User: The target is the N-terminal domain of a bacterial resolvase: MFRAGLYARVSTDDQQTMPLQIRALREYTVRRGWMIALQVKEIGSGASERQLREKLLEAARRREIDVVLVWRLDRWGRSVADLLATLQELEHLGVGFVSLTEALDL

The starting binder is a nanobody: DVQLQESGGGLVQAGGSLRLSCAASGSLLSMFEVGWWRQAPGKEREFVARIVRGRPPYLADSVKGRFTISIDSAENTLALQMNRLKPEDTAVYYCFAIRYRDYWGQGTQVTVSS

Computed backbone of the complex, before any changes:
């Protein structure tokens, strides 16, 4: 079974959109026939640290997930450097990364 | 921005074979996943086969043993070899790839006559 780690992040002032992100991620997972192995929800302001995202990175390092799924890239990365560093680690581990609403052109 | 273009569809008699090909504007080997989905009239798209980077090919139960999926790295094309075709395999077949998001081709029609 292909195992997905879902990551959703909203600002403190925009918490009402969290259910929409989760629904979109779960529906995509179901359409693909993937199992949800881990779901992480994070509430933060602006460029604040993404401590709970680290749970997904640790699951990837332990080979507990096969793909990370996010709604948008800015939910996952707080800067271009942060995004590139974490995506490079996932690629090294053989773990995929999918953003539902944006193309990534690296 | 990856563009995918299918070819090789057509009309074939039941029991026959057909080979679909998908050309990509980006390297298929750089994709996390490449594969095929199909959609019969009045039905939702269904999974057919995929190759996830670093893993063996995976096929849907309904086509396992009859279809084979492969990448030709020299030509940068994804192939679907379809043997022992049945009328229920009639569908539009879509090439599919993931690299940080999903990409879909426009589809190619496969019609299997009884």

Where does it sit?

Reply: The modelled site spans the target's helical Y28, R31, R32, L87 and E91, strand residues V67 and G96 to S99, and loop residues including F2, W34, D66 and L100 to L104. Numbering is sequential along each chain, with no antibody scheme. All structures and effects here come from computation, not experiment. Each variant is compared with the template, the best design so far.

User: What does D102M do in CDR3?

Reply: The modelled interface deteriorates. The binder's D102 only grazes the target's Y28 and R32, yet with methionine the complex cannot be placed reliably. Losing a negative charge near that arginine may be the cause.

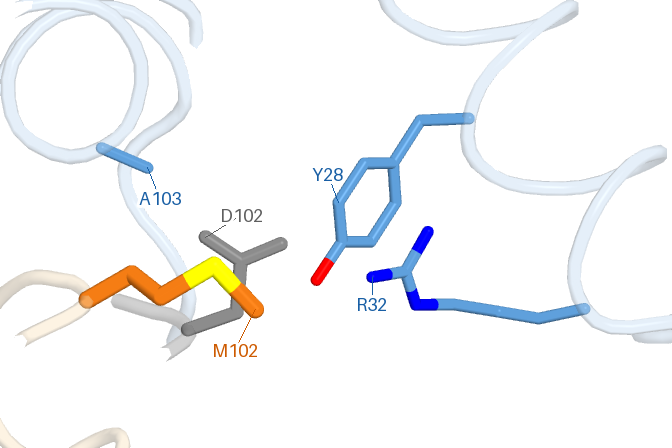
D102M near target Y28, R32 and A103, with the old side chain gray, the new one orange and target residues blue. Each close-up shows one of several predicted models, with close polar atoms joined by dashes; some don't hold up in repeat predictions, and the text doesn't count them.

User: And Y100L, in the same loop?

Reply: It underperforms in silico. The binder's Y100 rests against target L87, F97, L104 and L106, while its backbone hydrogen-bonds to those of F97 and S99. Leucine gives no trustworthy pose, suggesting that hydrophobicity alone is insufficient here.

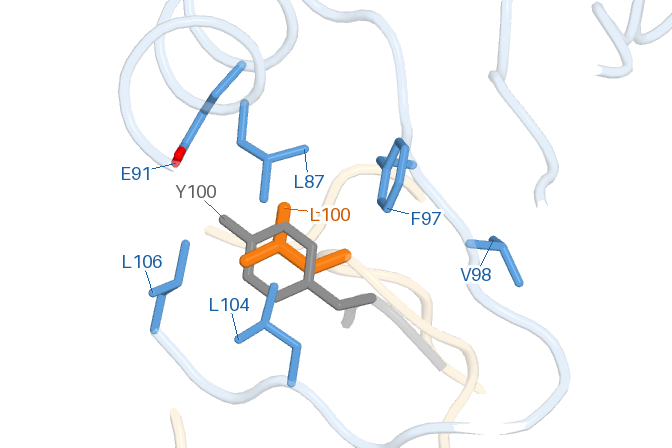
Y100L among target L87, F97, L104 and L106.

User: What about D102A?

Reply: This is expected to be a weaker binder. The light contacts with target Y28 and R32 give way to an uncertain pose. Since small alanine and long methionine both lose out, the missing carboxylate is a likelier explanation than size.

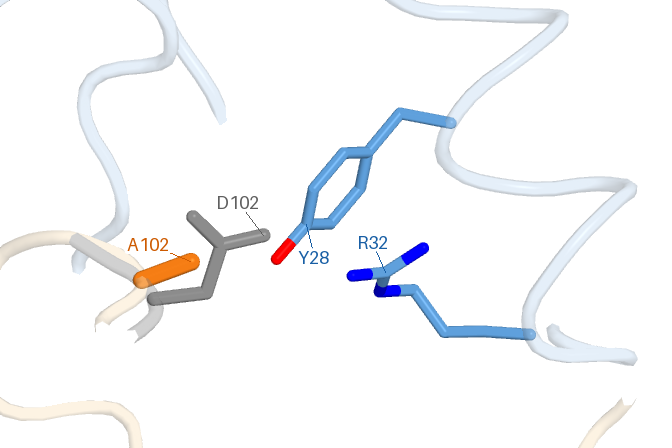
D102A beside target Y28 and R32.

User: How does F32N fare in CDR1?

Reply: The variant underperforms in silico. The binder's F32 covers target F2, V67 and G96, a nonpolar patch. Asparagine is smaller and polar, probably a poor match, and its placement is unresolved.

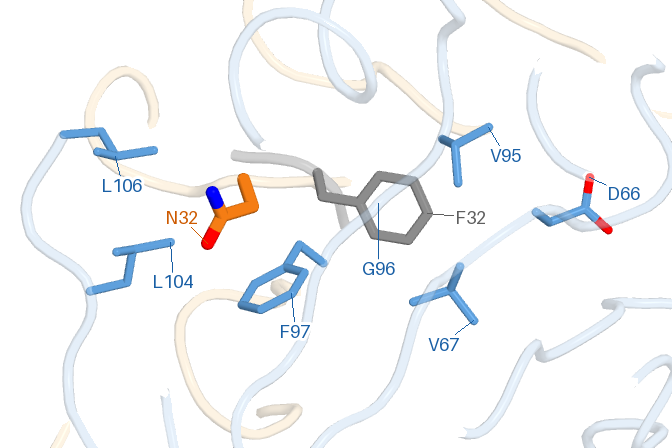
F32N near target V67, G96 and F97.

User: Does R50K in CDR2 matter?

Reply: Yes, the modelled interface deteriorates. The binder's R50 only brushes target R32, but lysine leaves the pose in doubt despite keeping the charge. So faint a contact does not explain the loss.

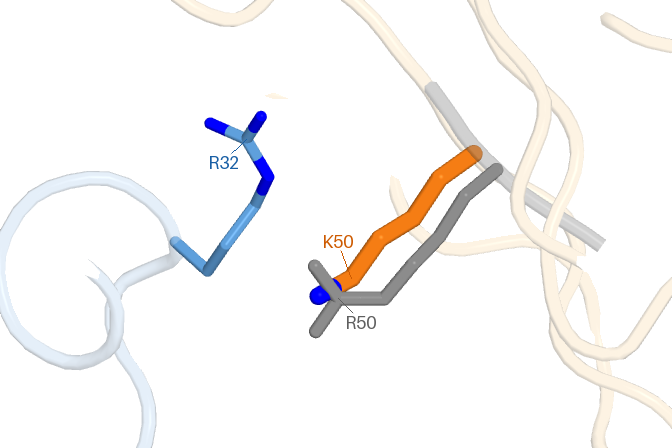
R50K beside target R32.

User: What happens with Y100T?

Reply: Weaker binding is predicted, with no dependable pose. Threonine is probably too short to replace the ring against target L87, F97, L104 and L106.

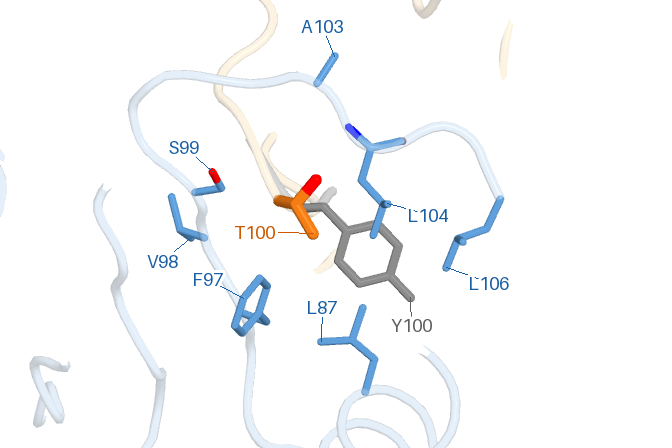
Y100T overlaid on the template's pose, near target L87, F97, L104 and L106.

User: And R101S in CDR3?

Reply: It underperforms in silico. The binder's R101 lies against target A103, whereas the serine variant has no settled position. Serine may offer that loop too little surface.

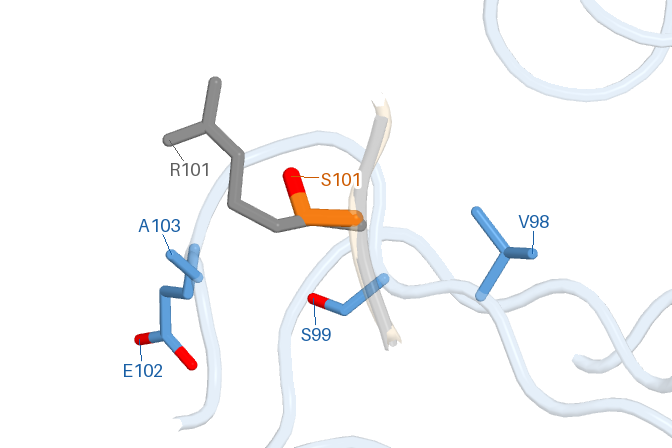
R101S near target S99, E102 and A103.

User: What does Y100R give?

Reply: An expected weaker binder, with an unreliable pose. Arginine has length, but would bring a charge to where tyrosine meets the target's hydrophobic L87, F97 and leucines 104 and 106, which is plausibly costly.

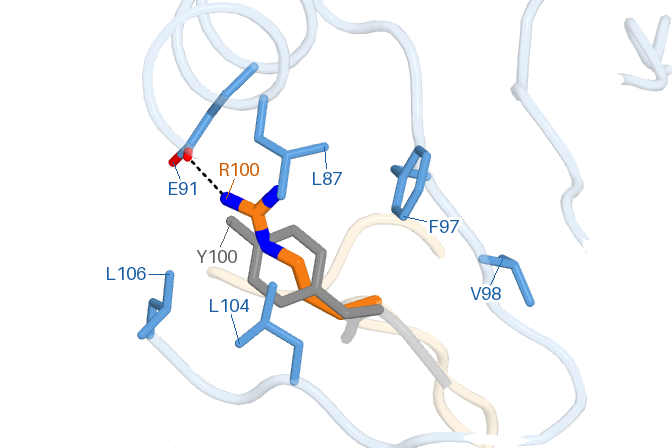
Y100R among target L87, E91, F97 and L104.

User: How about Y100I?

Reply: The modelled interface deteriorates, and the pose is again uncertain. Together with leucine, threonine and arginine, isoleucine suggests that the surface around target L87 and F97 prefers a broad aromatic ring.

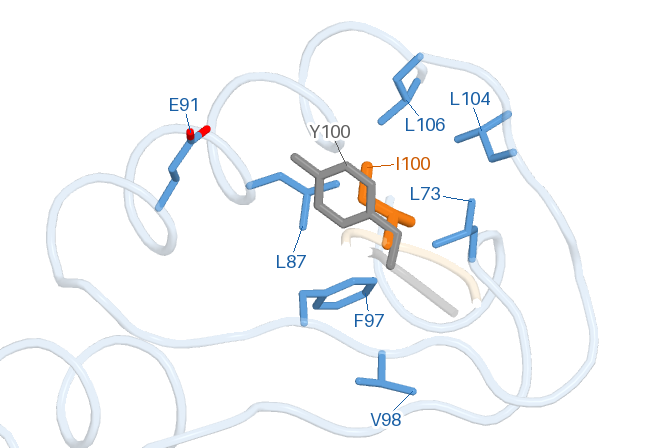
Y100I among target L87, F97, L104 and L106.

User: What is the effect of R53H in CDR2?

Reply: It performs about the same in silico. The binder's R53 forms a salt bridge with target E91, while histidine makes no persistent contact. That bridge appears dispensable here, and the template is unchanged.

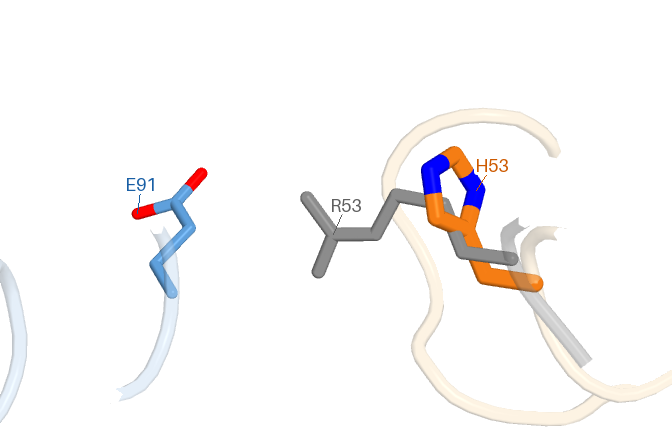
R53H beside target E91.

User: And R101L?

Reply: Binding is expected to weaken. Arginine's contact with target A103 gives way to a complex that cannot be modelled with confidence. Like serine, leucine may lack the reach or flat surface to lie along this loop.

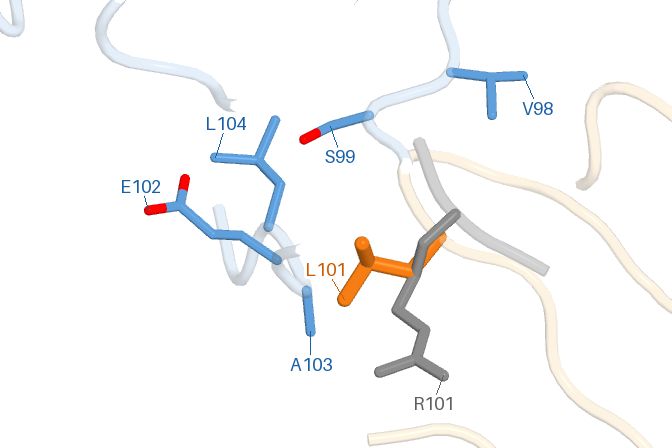
R101L overlaid on the template's pose, near target E102, A103 and L104.

User: What does F96E do in CDR3?

Reply: The modelled interface improves. The binder's F96 leans on target R32, and glutamate turns this into a salt bridge. Charge pairing apparently outweighs the lost ring and a lost contact between binder Y100 and target L106. F96E becomes the template.

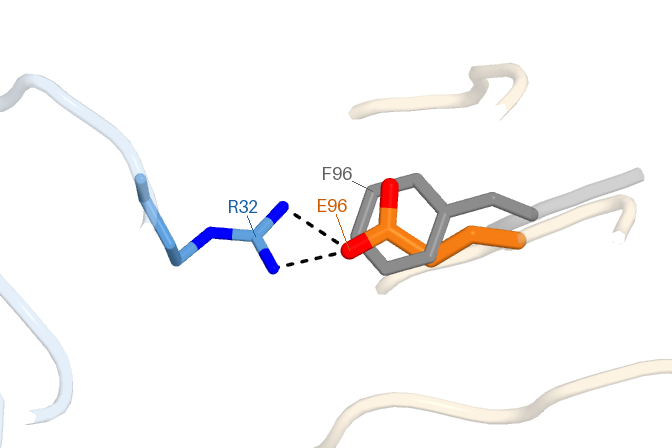
F96E beside target R32.

User: What about I98E, also in CDR3?

Reply: It underperforms by a wide margin in silico. The binder's I98 lightly touches target Y28, R32, W34 and V98, and glutamate yields no credible pose. Despite the nearby arginine, these largely nonpolar surroundings probably suit a charge poorly.

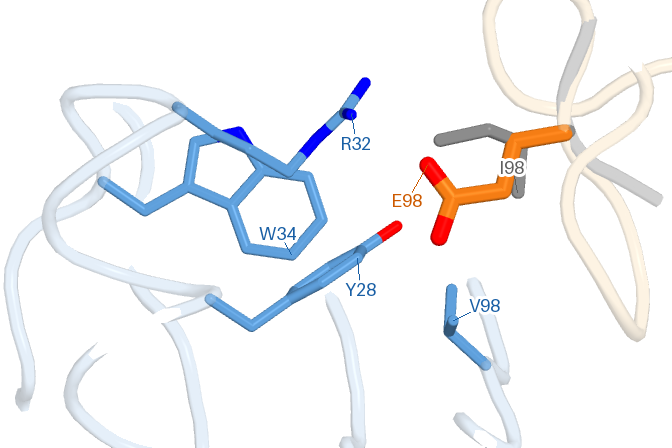
I98E overlaid on the template's pose, near target Y28, R32, W34 and V98.

User: How does R50V compare?

Reply: It is expected to be a much weaker binder. In this template, R50 hydrogen-bonds to the backbone of target R32. Valine's side chain cannot, and the pose becomes doubtful. Given the lysine result, arginine's particular shape may matter.

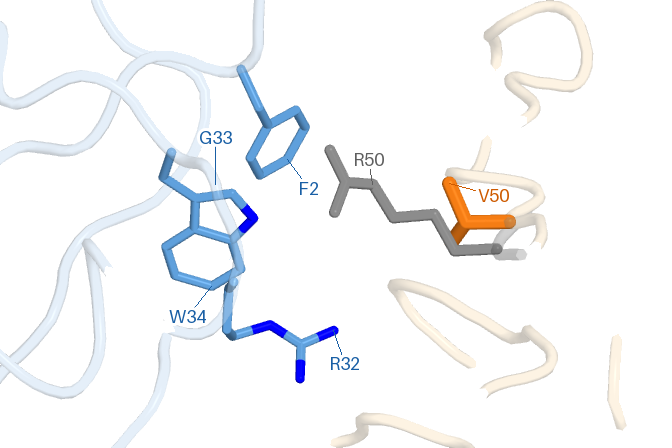
R50V near target F2, R32 and W34.

User: And R101Y?

Reply: The modelled interface improves greatly. Where arginine meets target A103, tyrosine lies along T101, E102 and A103, its flat ring seemingly a good fit for the loop. Elsewhere, binder R99 gains a salt bridge and Y100 a hydrogen bond with target E91, although binder R50 comes close to the like-charged target R32. The template is now F96E/R101Y.

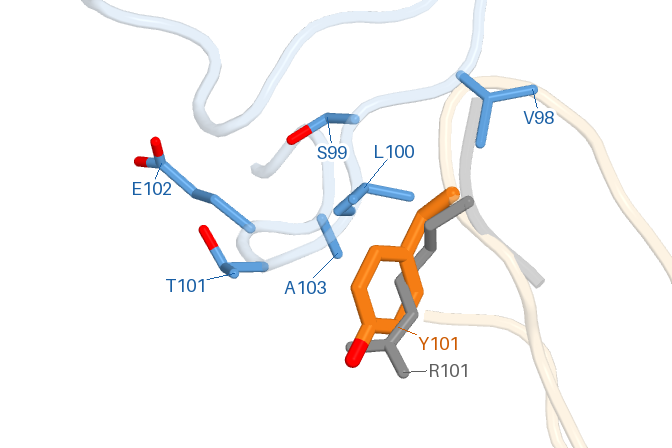
R101Y along target T101, E102 and A103.

User: What does R99H do in CDR3?

Reply: It underperforms in silico. The binder's R99 salt bridge to target E91 dwindles to a marginal contact, presumably because histidine is shorter and mostly neutral. The same swap at binder position 53 makes little difference in the starting design, so partners of E91 need not be equally important.

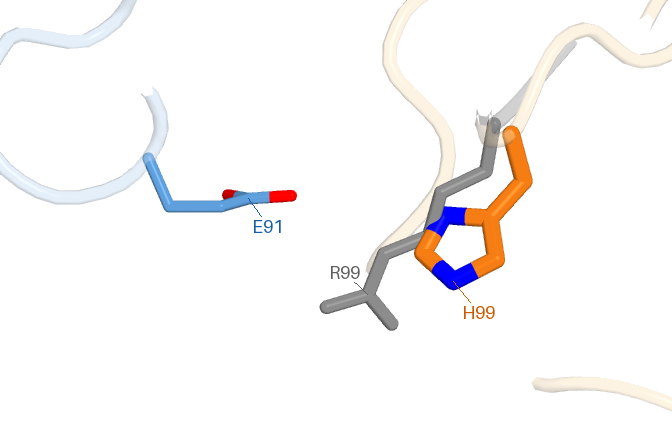
R99H beside target E91.

User: What about Y101E?

Reply: The modelled interface deteriorates sharply. Glutamate still meets target E102 and A103 and adds hydrogen bonds to the backbone of A103 and L104, but loses T101. Binder Y103 also leaves target A103. Binder F32 reaching target W34 and R50 moving away from target R32 do not compensate. Likely costs are the missing ring and an acid beside target E102.

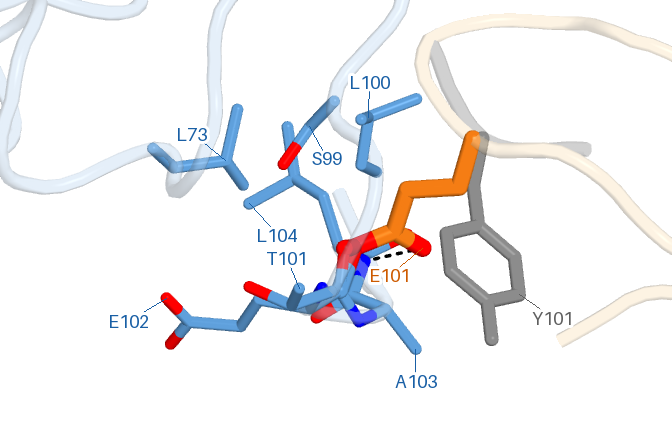
Y101E near target T101, E102, A103 and L104.

User: How does E33M fare in CDR1?

Reply: It outperforms the template in silico. The binder's E33 gives up a salt bridge with target R32, and methionine instead nestles against target F2 and W34. Binder R55 gains contact with target D66, while Y103 loses target A103. Binder R50 loses both its backbone hydrogen bond and its like-charge proximity to target R32. With binder E96 already pairing with that arginine, hydrophobic contact may be worth more here. The template becomes E33M/F96E/R101Y.

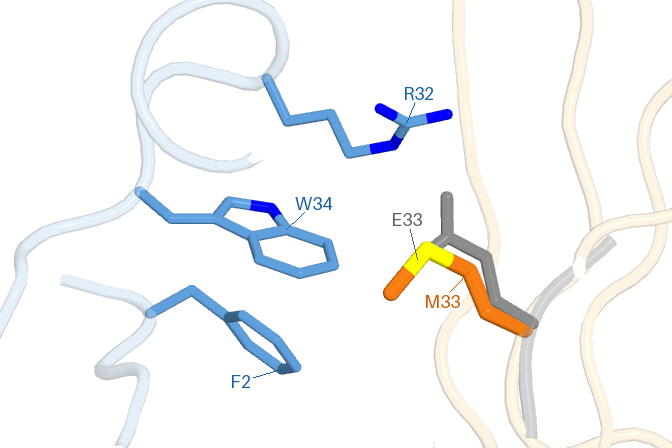
E33M near target F2, R32 and W34.

User: And Y101W?

Reply: This is expected to be a weaker binder. Tryptophan keeps tyrosine's contacts with target T101, E102 and A103 and adds S99 and L100. Binder R50 regains its hydrogen bond to the target R32 backbone, and binder I98 settles against target V98. These contacts do not explain the decline, though the larger ring may fit less comfortably.

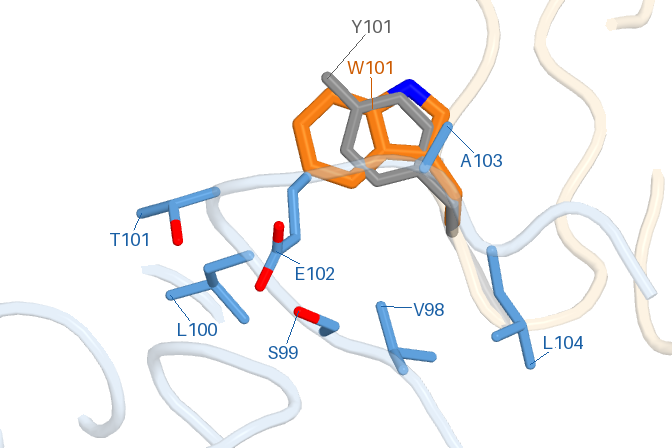
Y101W along target S99 to A103.

User: Which design is best overall?

Reply: E33M/F96E/R101Y, which far outperforms the start in silico and has a confidently predicted interface: DVQLQESGGGLVQAGGSLRLSCAASGSLLSMFMVGWWRQAPGKEREFVARIVRGRPPYLADSVKGRFTISIDSAENTLALQMNRLKPEDTAVYYCEAIRYYDYWGQGTQVTVSS

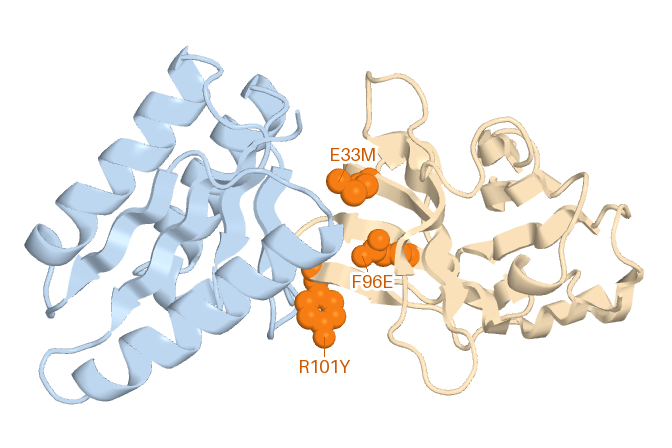
The final complex, with the target pale blue, the binder pale orange and side chains that differ from the start as orange spheres.

User: What does this target want from a binder?

Reply: The predictions favor tyrosines at binder positions 100 and 101. Y100 covers target L87, F97 and L104, hydrogen-bonds to E91 and pairs backbones with F97 and S99, while Y101 lines the T101 to A103 loop. Nonpolar F32 and M33 suit the patch formed by target F2, W34, V67 and G96.

They also favor well-placed charges. Binder E96 and D102 both form salt bridges with target R32 in the final model, with D102 also hydrogen-bonding to target Y28, and binder R99 pairs with target E91. Binder R53 seems more tolerant. Binder W37, V52 and R55 contribute contacts but are untested.

The predictions argue against replacing Y100 with non-aromatic residues, putting asparagine at binder position 32 or glutamate at 98 or 101, enlarging Y101 to tryptophan, and removing the charge at 99 or 102. They also support keeping R50, although both substitutions there precede E33M. Extra contacts alone do not guarantee stronger predicted binding.